The binder, an antibody Fv, covered a largely helical surface and an adjoining loop on a bacterial Sel1 repeat family protein. All structures and effects on binding described here were computational predictions, not measurements.

Target sequence: MPHGISCALTGLWHDANGDWNTAHRVIQAGNSEEDAWVHAYLHRKEGDIDNAHYWYRRCNRQPAIESLENEWTTIAIALLEKDTDARST

Starting binder sequence: VH: EVQLVQSGAEVKKPGESLKISCKGSGYTFTSVWLGWVRQMPGKGLEWMGDINPETSFVYYSEKFKVQVTISADKSISTAYLQWSSLKASDTAMYYCARPGNSLIPARAYWGQGTLVTVSS VL: DIVMTQTPLSLSVTPGQPASISCRSSQSLEQKDAPTELHWYLQKPGQSPQLLIYEVSNRFEGVPDRFSGSGSGTDFTLKISRVEAEDVGVYYCMQTYGARSTFGQGTKVEIK

Structure prediction before any mutation:
């Protein structure tokens, strides 16, 4: 597991390794829009679309219509770009 | 301040087409879903559908999904409700509404309503 | 779709007396780790609906504290501790569980 990364990125990492439960627990500890986005994705992945709706609204987004793999990649890119910008300032 | 301003009242005949509008101002139009609600004379509120103005994706009520088309033009911050062929049973007040914000999912901001009257 | 059933459909209240409106859903609105999406609206005569209570029990800004909401699962209640003349209108519960929303059929409140 990479060091020095956000709860959101850590959650995506656990999810990619097949550990949905740990991913979900990790992002529940956070309260950022990024944590809510990963939270929404995780509920979409498990098939709880109604709960996913709440978390998409919490991160000011709509439910994704792209594949789960594509959404995972989109989130990961966005989080890595934000992490790079924060370290630059 | 957040405002939703709807187009004016319409008097139409059965079989005519119609497109009514809802213009949002005082917020980023594409940041929240925008919904349409019907109220037939003397009746309660009925949810018709919600649109994501950024992507134009629409969730329709099953009752209305073959009855109306919901669309948006984000370049002018405007959503639309439209019929290809009106029926007398389409006579109603039509409201647009949006959530309060990302933390308030309930429809907190409502347009003034558009009365549509369809009679021969 | 989730059916929302309100009782009573009509209520005549003496000013200053309490009022209570029940709303039942055809399935539980409970969510694992998110608030219950049950809301209450008032439509005064000739006006657009206005939000009173969101997520069961939260008063929207500007709503007097005589309005309160409660409930869980499938059973929800709106209470008005002391009805005033300005409270006349039709009250609706609404669920926004998932992608599709539904309203209750409404409860007309009037002063006798």
């Amino acid at each position: 597991m990479p060091h020095g990364i956000s709860c959101a990125l850590t959650g995506l990492w656990h999810d990619a390794n097949g550990d949905w439960n740990t991913a979900h627990r990790v992002i529940q500890a956070g309260n950022s829009e990024e944590d809510a986005w990963v939270h929404a994705y995780l509920h979409r992945k498990e098939g709880d679309i109604d709960n996913a709706h709440y978390w998409y609204r919490r991160c000011n987004r709509q439910p994704a219509i792209e594949s789960l793999e594509n959404e995972w990649t989109t989130i990961a890119i966005a989080l890595l770009e934000k992490d790079t910008d924060a370290r630059s300032t | 301040e957040v405002q939703l301003v709807q187009s004016g009242a319409e008097v139409k005949k059965p079989g005519e087409s119609l497109k009514i509008s809802c213009k949002g101002s005082g917020y980023t139009f594409t940041s929240v879903w925008l919904g349409w609600v019907r109220q037939m004379p003397g009746k309660g509120l009925e949810w018709m559908g919600d649109i994501n103005p950024e992507t134009s994706f629409v969730y329709y009520s099953e009752k209305f999904k073959v009855q109306v088309t919901i669309s948006a033009d984000k370049s002018i911050s405007t959503a639309y409700l439209q019929w290809s062929s009106l029926k007398a049973s389409d006579t109603a007040m039509y409201y647009c509404a949006r959530p309060g914000n990302s933390l308030i999912p309930a429809r907190a901001y409502w347009g003034q309503g558009t009365l549509v009257t369809v009679s021969s | 779709d989730i059916v929302m059933t309100q009782t009573p459909l009509s209520l005549s209240v003496t000013p200053g007396q309490p009022a209570s409106i029940s709303c039942r859903s055809s399935q539980s609105l409970e969510q694992k780790d998110a608030p219950t999406e049950l809301h209450w609206y008032l439509q005064k005569p000739g006006q657009s609906p206005q939000l009173l209570i969101y997520e069961v029990s939260n008063r929207f800004e500007g709503v007097p504290d005589r309005f309160s909401g409660s409930g869980s699962g499938t059973d929800f209640t709106l209470k008005i501790s002391r009805v005033e003349a300005e409270d006349v209108g039709v009250y609706y519960c609404m669920q926004t569980y998932g992608a599709r929303s539904t309203f209750g059929q409404g409860t007309k409140v009037e002063i006798k």

Residues were numbered sequentially along each chain, without an antibody numbering scheme. Initially, the heavy chain gathered around target Gln62 and His53, while the light chain lay against target Asp50, His53 and Tyr54 and reached a histidine-rich polar patch.

In round 1, with heavy-chain Trp33→Tyr, predicted binding came out stronger than for the starting design. Tryptophan had packed against target Gln62. Tyrosine lay against target Arg57 and hydrogen-bonded to Gln62 and the Arg61 backbone, suggesting that a ring tipped with a hydroxyl suited this polar loop. The variant became the parent sequence, the best design so far and the basis for further mutations.

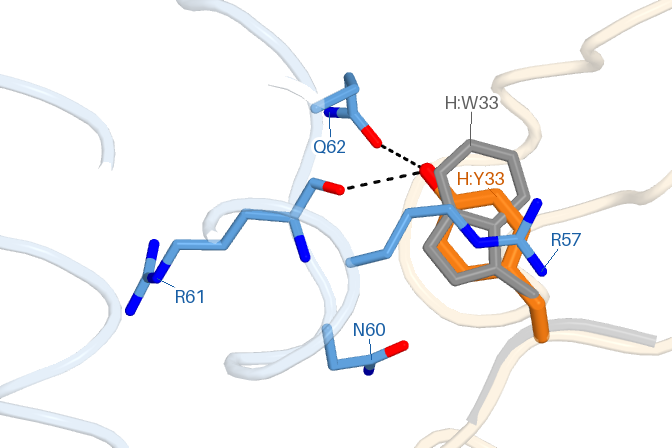
Heavy-chain Trp33→Tyr is shown near target Arg57, Arg61 and Gln62, with the old side chain gray, the new one orange and target residues blue. Throughout, dashed lines are the polar contacts of just the one model drawn; the discussion ignores those that don't recur across predictions.

In round 2, heavy-chain Phe57→Tyr + light-chain Glu55→Asn was predicted to weaken binding greatly. The phenylalanine had rested on target Gln62, and the glutamate had grazed target Tyr54. The variant could not be placed reliably on the target, so contacts offered no explanation, and it was dropped.

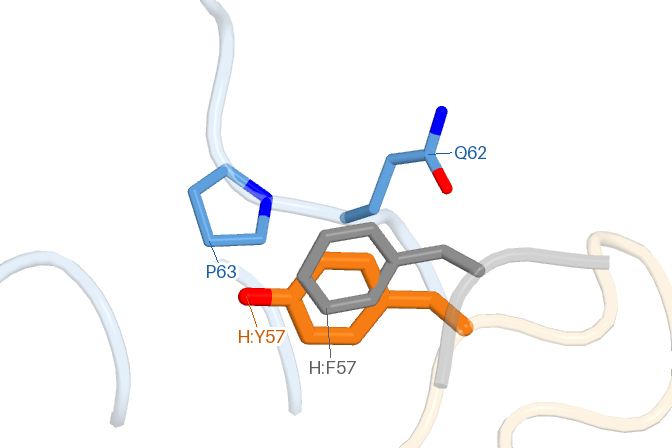
Heavy-chain Phe57→Tyr is shown with target Gln62 and Pro63.

In round 3, with light-chain Thr96→Leu + Ala99→Asp, computed affinity rose. Leucine packed against target Arg57 where threonine had made no stable contact, and the light-chain Gly98 backbone gained a hydrogen bond to that arginine. Aspartate kept alanine's contact with target His53 but not with Arg57. Better enclosure of the arginine may have helped, and both mutations were carried forward.

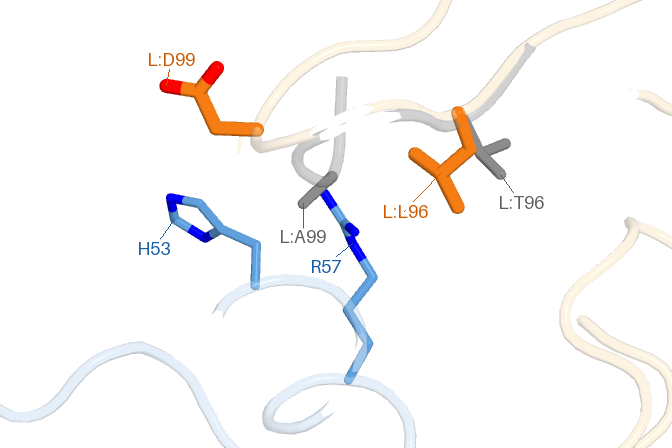
Light-chain Thr96→Leu + Ala99→Asp is shown with target His53 and Arg57.

In round 4, heavy-chain Ser102→Thr + light-chain Gly98→Asp made the modelled antibody bind far worse. Threonine kept the backbone hydrogen bond to target Arg58 and added packing on target Glu33. Aspartate exchanged glycine's backbone bond to target Arg57 for a bond to His53, but sat near the like charge of target Asp50. Repulsion was a plausible cause, alongside the loss of heavy-chain Tyr59's hold on target His53. Neither mutation was kept.

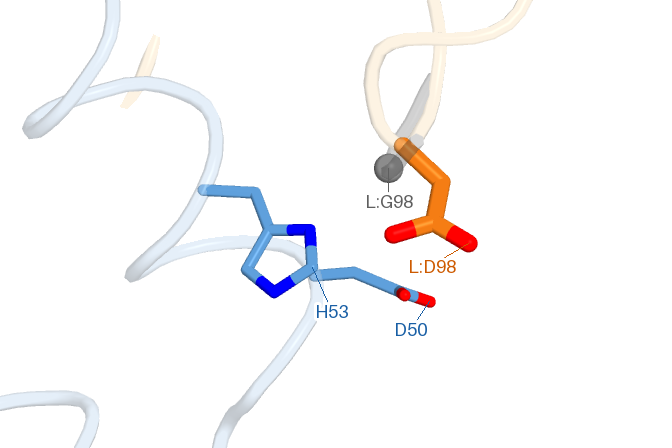
Light-chain Gly98→Asp is shown with target Asp50 and His53.

In round 5, the light-chain Gln31→Asp + Pro35→Met variant showed much poorer predicted recognition and was discarded. Glutamine had brushed target Asp50, Asn51 and Tyr54, and proline had packed against Tyr54. No dependable binding geometry emerged, leaving charge repulsion or a loosened binder loop as conjectures.

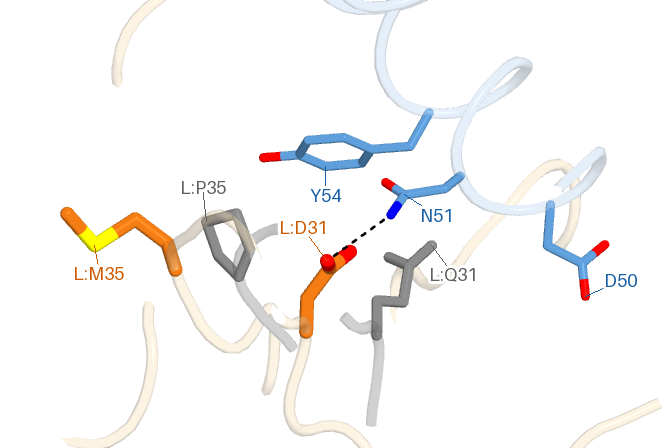
Light-chain Gln31→Asp + Pro35→Met is shown with target Asp50, Asn51 and Tyr54.

In round 6, with heavy-chain Leu103→Asn + light-chain Tyr97→Asp + light-chain Asp99→Ser, computed binding came out weaker than for the parent sequence, which was retained. Asparagine replaced packing on target Arg58 with a hydrogen bond, and serine added a backbone bond to target Arg57. However, the new aspartate put a negative charge beside target Asp50, where tyrosine had packed, and heavy-chain Tyr33 and Asn52 lost their bonds to target Gln62. These costs may have outweighed the gains.

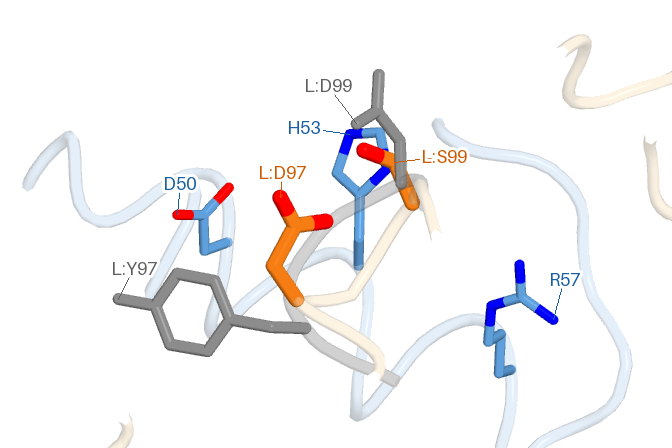
Light-chain Tyr97→Asp + Asp99→Ser is shown with target Asp50, His53 and Arg57.

In round 7, the predicted effect of heavy-chain Tyr33→Gln + Asn52→His was to weaken binding sharply. Glutamine only skimmed target Arg57 and Asn60, lacking tyrosine's bonds to Arg61 and Gln62. Histidine kept asparagine's bond to the target Asn60 backbone and traded its Gln62 bond for packing on Asn60 and Arg61. Losing the aromatic ring may have mattered, although it was not tested alone. The pair was rejected.

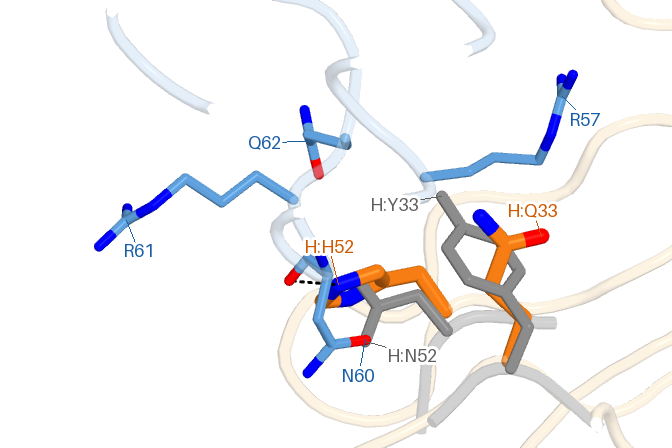
Heavy-chain Tyr33→Gln + Asn52→His is shown with target Arg57, Asn60, Arg61 and Gln62.

In round 8, with light-chain Asp33→Glu + Asp99→Ser, modelled affinity fell. Light-chain Asp33 had hydrogen-bonded to target His24, Gln28, His39, His43 and Asn51, whereas glutamate merely leaned on His24 and Gln28. Serine preserved packing on target His53. Glutamate's extra methylene probably moved the carboxylate out of register with its partners, and the parent sequence stood.

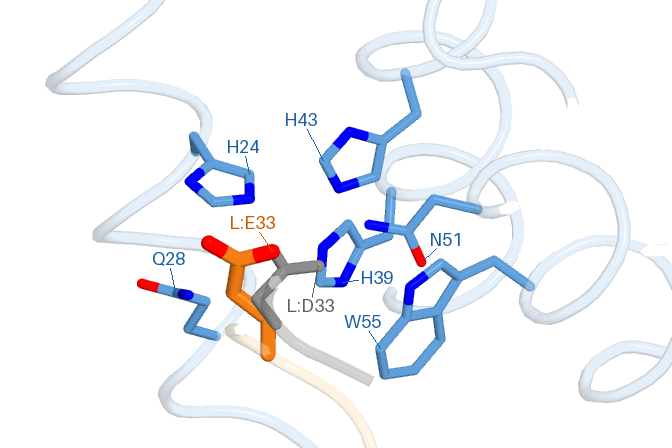
Light-chain Asp33→Glu is shown with target His24, Gln28, His39, His43 and Asn51.

In round 9, heavy-chain Phe57→Ser + light-chain Lys32→His + light-chain Ala34→Ser was predicted to make the antibody bind much worse. The heavy-chain serine scarcely reached target Gln62, where phenylalanine had packed, and lysine's salt bridge to target Glu46 disappeared. Both new light-chain residues hydrogen-bonded to target Asn51, apparently too little compensation. None was retained.

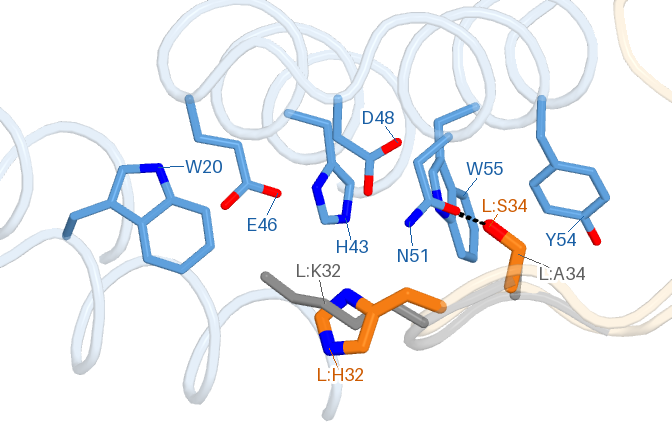
Light-chain Lys32→His + Ala34→Ser is shown with target Glu46, Asn51, Tyr54 and Trp55.

In round 10, the heavy-chain Asn52→His + heavy-chain Ser102→Leu + light-chain Asp99→Pro variant showed better computed recognition. Histidine gave up asparagine's bond to target Gln62, but bonded to both the side chain and backbone of Asn60 and packed on Asn60 and Arg61. Leucine replaced serine's backbone bond to target Arg58 with packing across target Glu33, Arg58 and Asn60. Proline stayed against target His53 and added a backbone bond to Arg57, which also gained a salt bridge to heavy-chain Asp50. Broader packing plausibly contributed, and all three entered the parent sequence.

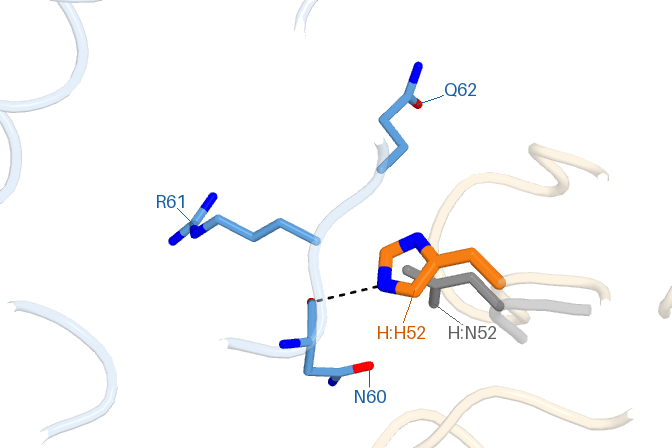
Heavy-chain Asn52→His is shown with target Asn60, Arg61 and Gln62.

In round 11, with heavy-chain Leu103→Tyr, predicted binding came out about equal to that of the parent sequence. Tyrosine preserved packing on target Arg58 and bonded to the target Asn31 backbone, while heavy-chain Thr55 lost its packing on target Gln62. The changes may have cancelled, and leucine stayed.

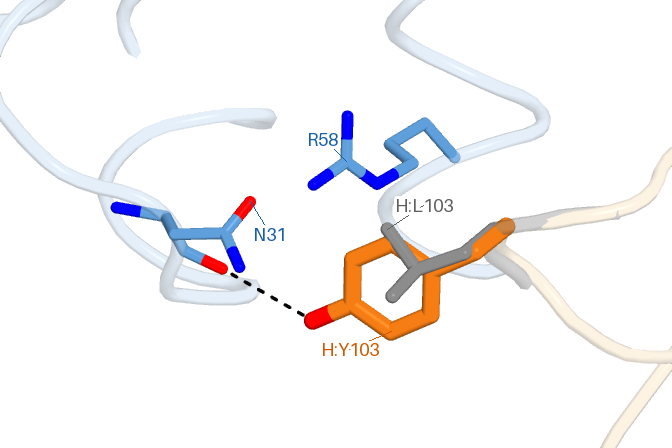
Heavy-chain Leu103→Tyr is shown with target Asn31 and Arg58.

In round 12, light-chain Tyr97→Phe left modelled binding essentially unchanged. Either ring lay against target Asp50, suggesting that the hydroxyl was dispensable. The salt bridge between heavy-chain Asp50 and target Arg57 vanished without evident cost. The mutation was not adopted.

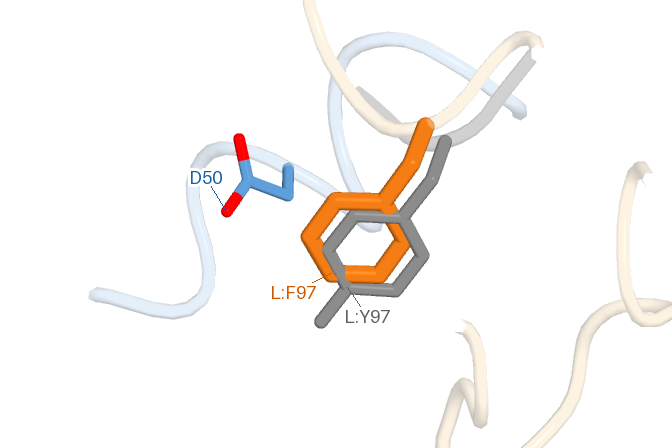
Light-chain Tyr97→Phe is shown with target Asp50.

In round 13, with heavy-chain Tyr33→Trp + Phe57→Tyr, expected affinity dropped, and the parent sequence remained. Tryptophan settled on target Gln62 and Pro63, abandoning tyrosine's packing on Arg57 and Arg61 and its bond to the Arg61 backbone. Light-chain Leu96 also lost contact with target Arg57. Heavy-chain residue 57 still covered target Gln62 and Pro63, making tryptophan the likelier cause, in line with round 1.

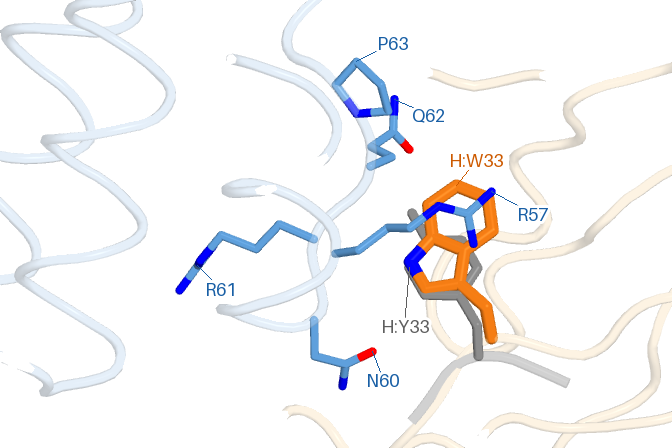
Heavy-chain Tyr33→Trp is shown with target Arg57, Arg61, Gln62 and Pro63.

In round 14, heavy-chain Ser31→Thr + Tyr33→Phe + Phe57→Tyr made the modelled antibody bind worse. Threonine kept the backbone bond to target Asn60, and the new tyrosine kept the packing on target Gln62 and Pro63. The new phenylalanine touched target Arg57 but lost both packing and hydrogen bonding at Arg61. This implicated the missing hydroxyl, without excluding a cost from the other mutations. The variant was set aside.

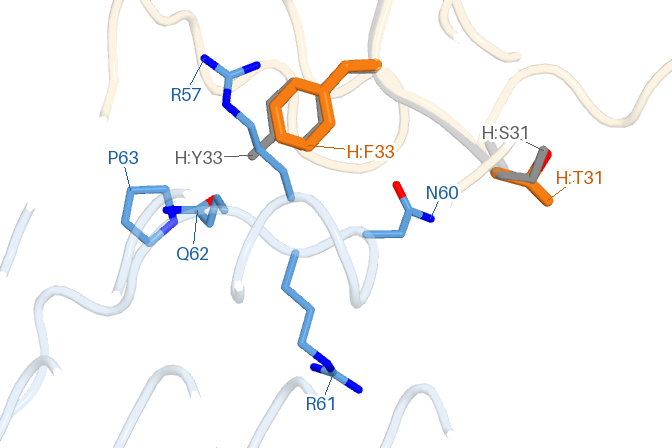
Heavy-chain Ser31→Thr + Tyr33→Phe is shown with target Arg57, Asn60 and Arg61.

In round 15, the heavy-chain Tyr33→Thr + heavy-chain Tyr59→Arg + light-chain Tyr97→Arg variant showed far poorer predicted recognition and was discarded. Threonine made no lasting contact. Heavy-chain Tyr59 had bonded to target His53 and packed on His53, Arg57 and Pro63, whereas its replacement only grazed His53 and Pro63. The light-chain arginine added a salt bridge to target Asp50, which apparently could not offset the lost aromatic contacts.

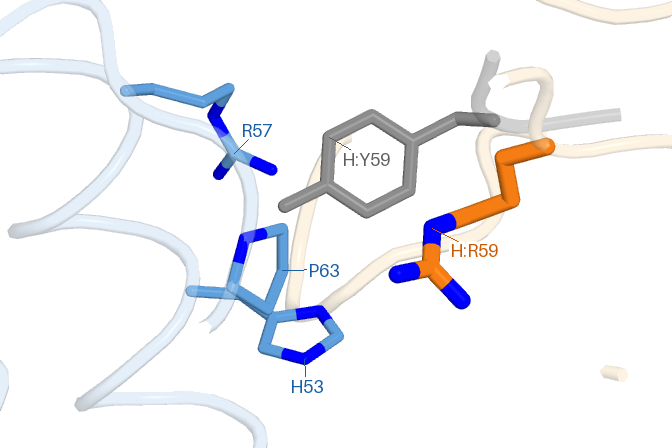
Heavy-chain Tyr59→Arg is shown with target His53, Arg57 and Pro63.

In round 16, with heavy-chain Pro105→Leu + light-chain Pro99→Asp, computed binding came out stronger than for the parent sequence. Leucine reached target Tyr54 and Arg57 from a position that had lacked consistent contact. Aspartate remained against target His53 but lost proline's backbone bond to Arg57. The added nonpolar packing seemed the likelier benefit, though neither mutation was isolated. Both were kept.

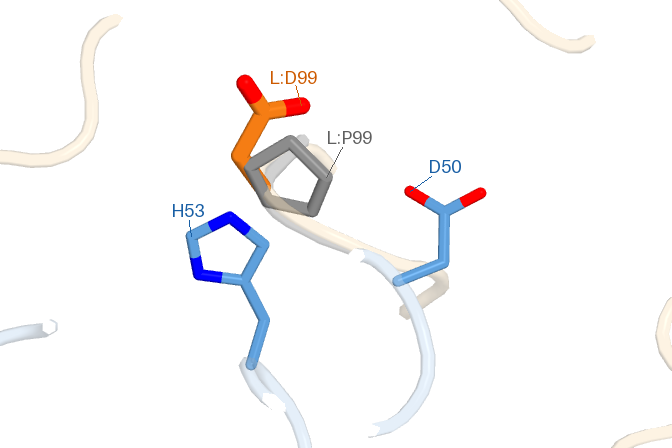
Light-chain Pro99→Asp is shown with target Asp50 and His53.

This variant was the best overall and was predicted to bind far better than the starting design. It carried heavy-chain Trp33→Tyr + Asn52→His + Ser102→Leu + Pro105→Leu and light-chain Thr96→Leu + Ala99→Asp.

Final binder sequence: VH: EVQLVQSGAEVKKPGESLKISCKGSGYTFTSVYLGWVRQMPGKGLEWMGDIHPETSFVYYSEKFKVQVTISADKSISTAYLQWSSLKASDTAMYYCARPGNLLILARAYWGQGTLVTVSS VL: DIVMTQTPLSLSVTPGQPASISCRSSQSLEQKDAPTELHWYLQKPGQSPQLLIYEVSNRFEGVPDRFSGSGSGTDFTLKISRVEAEDVGVYYCMQLYGDRSTFGQGTKVEIK

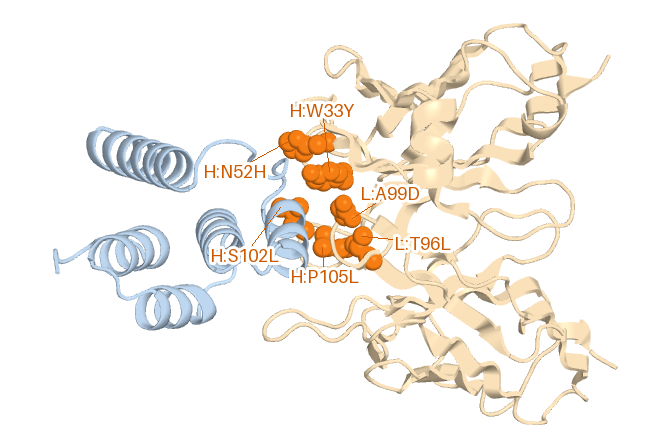
The final complex is shown with the target pale blue, the binder pale orange and side chains that differ from the start as orange spheres.

Overall, the predictions favored surrounding target Arg57 and the Asn60 to Pro63 loop with aromatic and aliphatic side chains. Heavy-chain Tyr33 had the clearest support, offering both a ring and a hydroxyl, with heavy-chain His52, Phe57 and Tyr59 completing the cover. Leucines at heavy-chain positions 102 and 105 and light-chain position 96 added packing around target Tyr54, Arg57 and Arg58, although each arrived with other mutations. The histidine-rich patch appeared to prefer the short carboxylate of light-chain Asp33. Heavy-chain position 103 accepted leucine or tyrosine, and light-chain position 97 tyrosine or phenylalanine. The predictions disfavored variants that removed the heavy-chain aromatic rings, lengthened light-chain Asp33, or placed acidic residues at light-chain positions 31, 97 or 98, near target Asp50.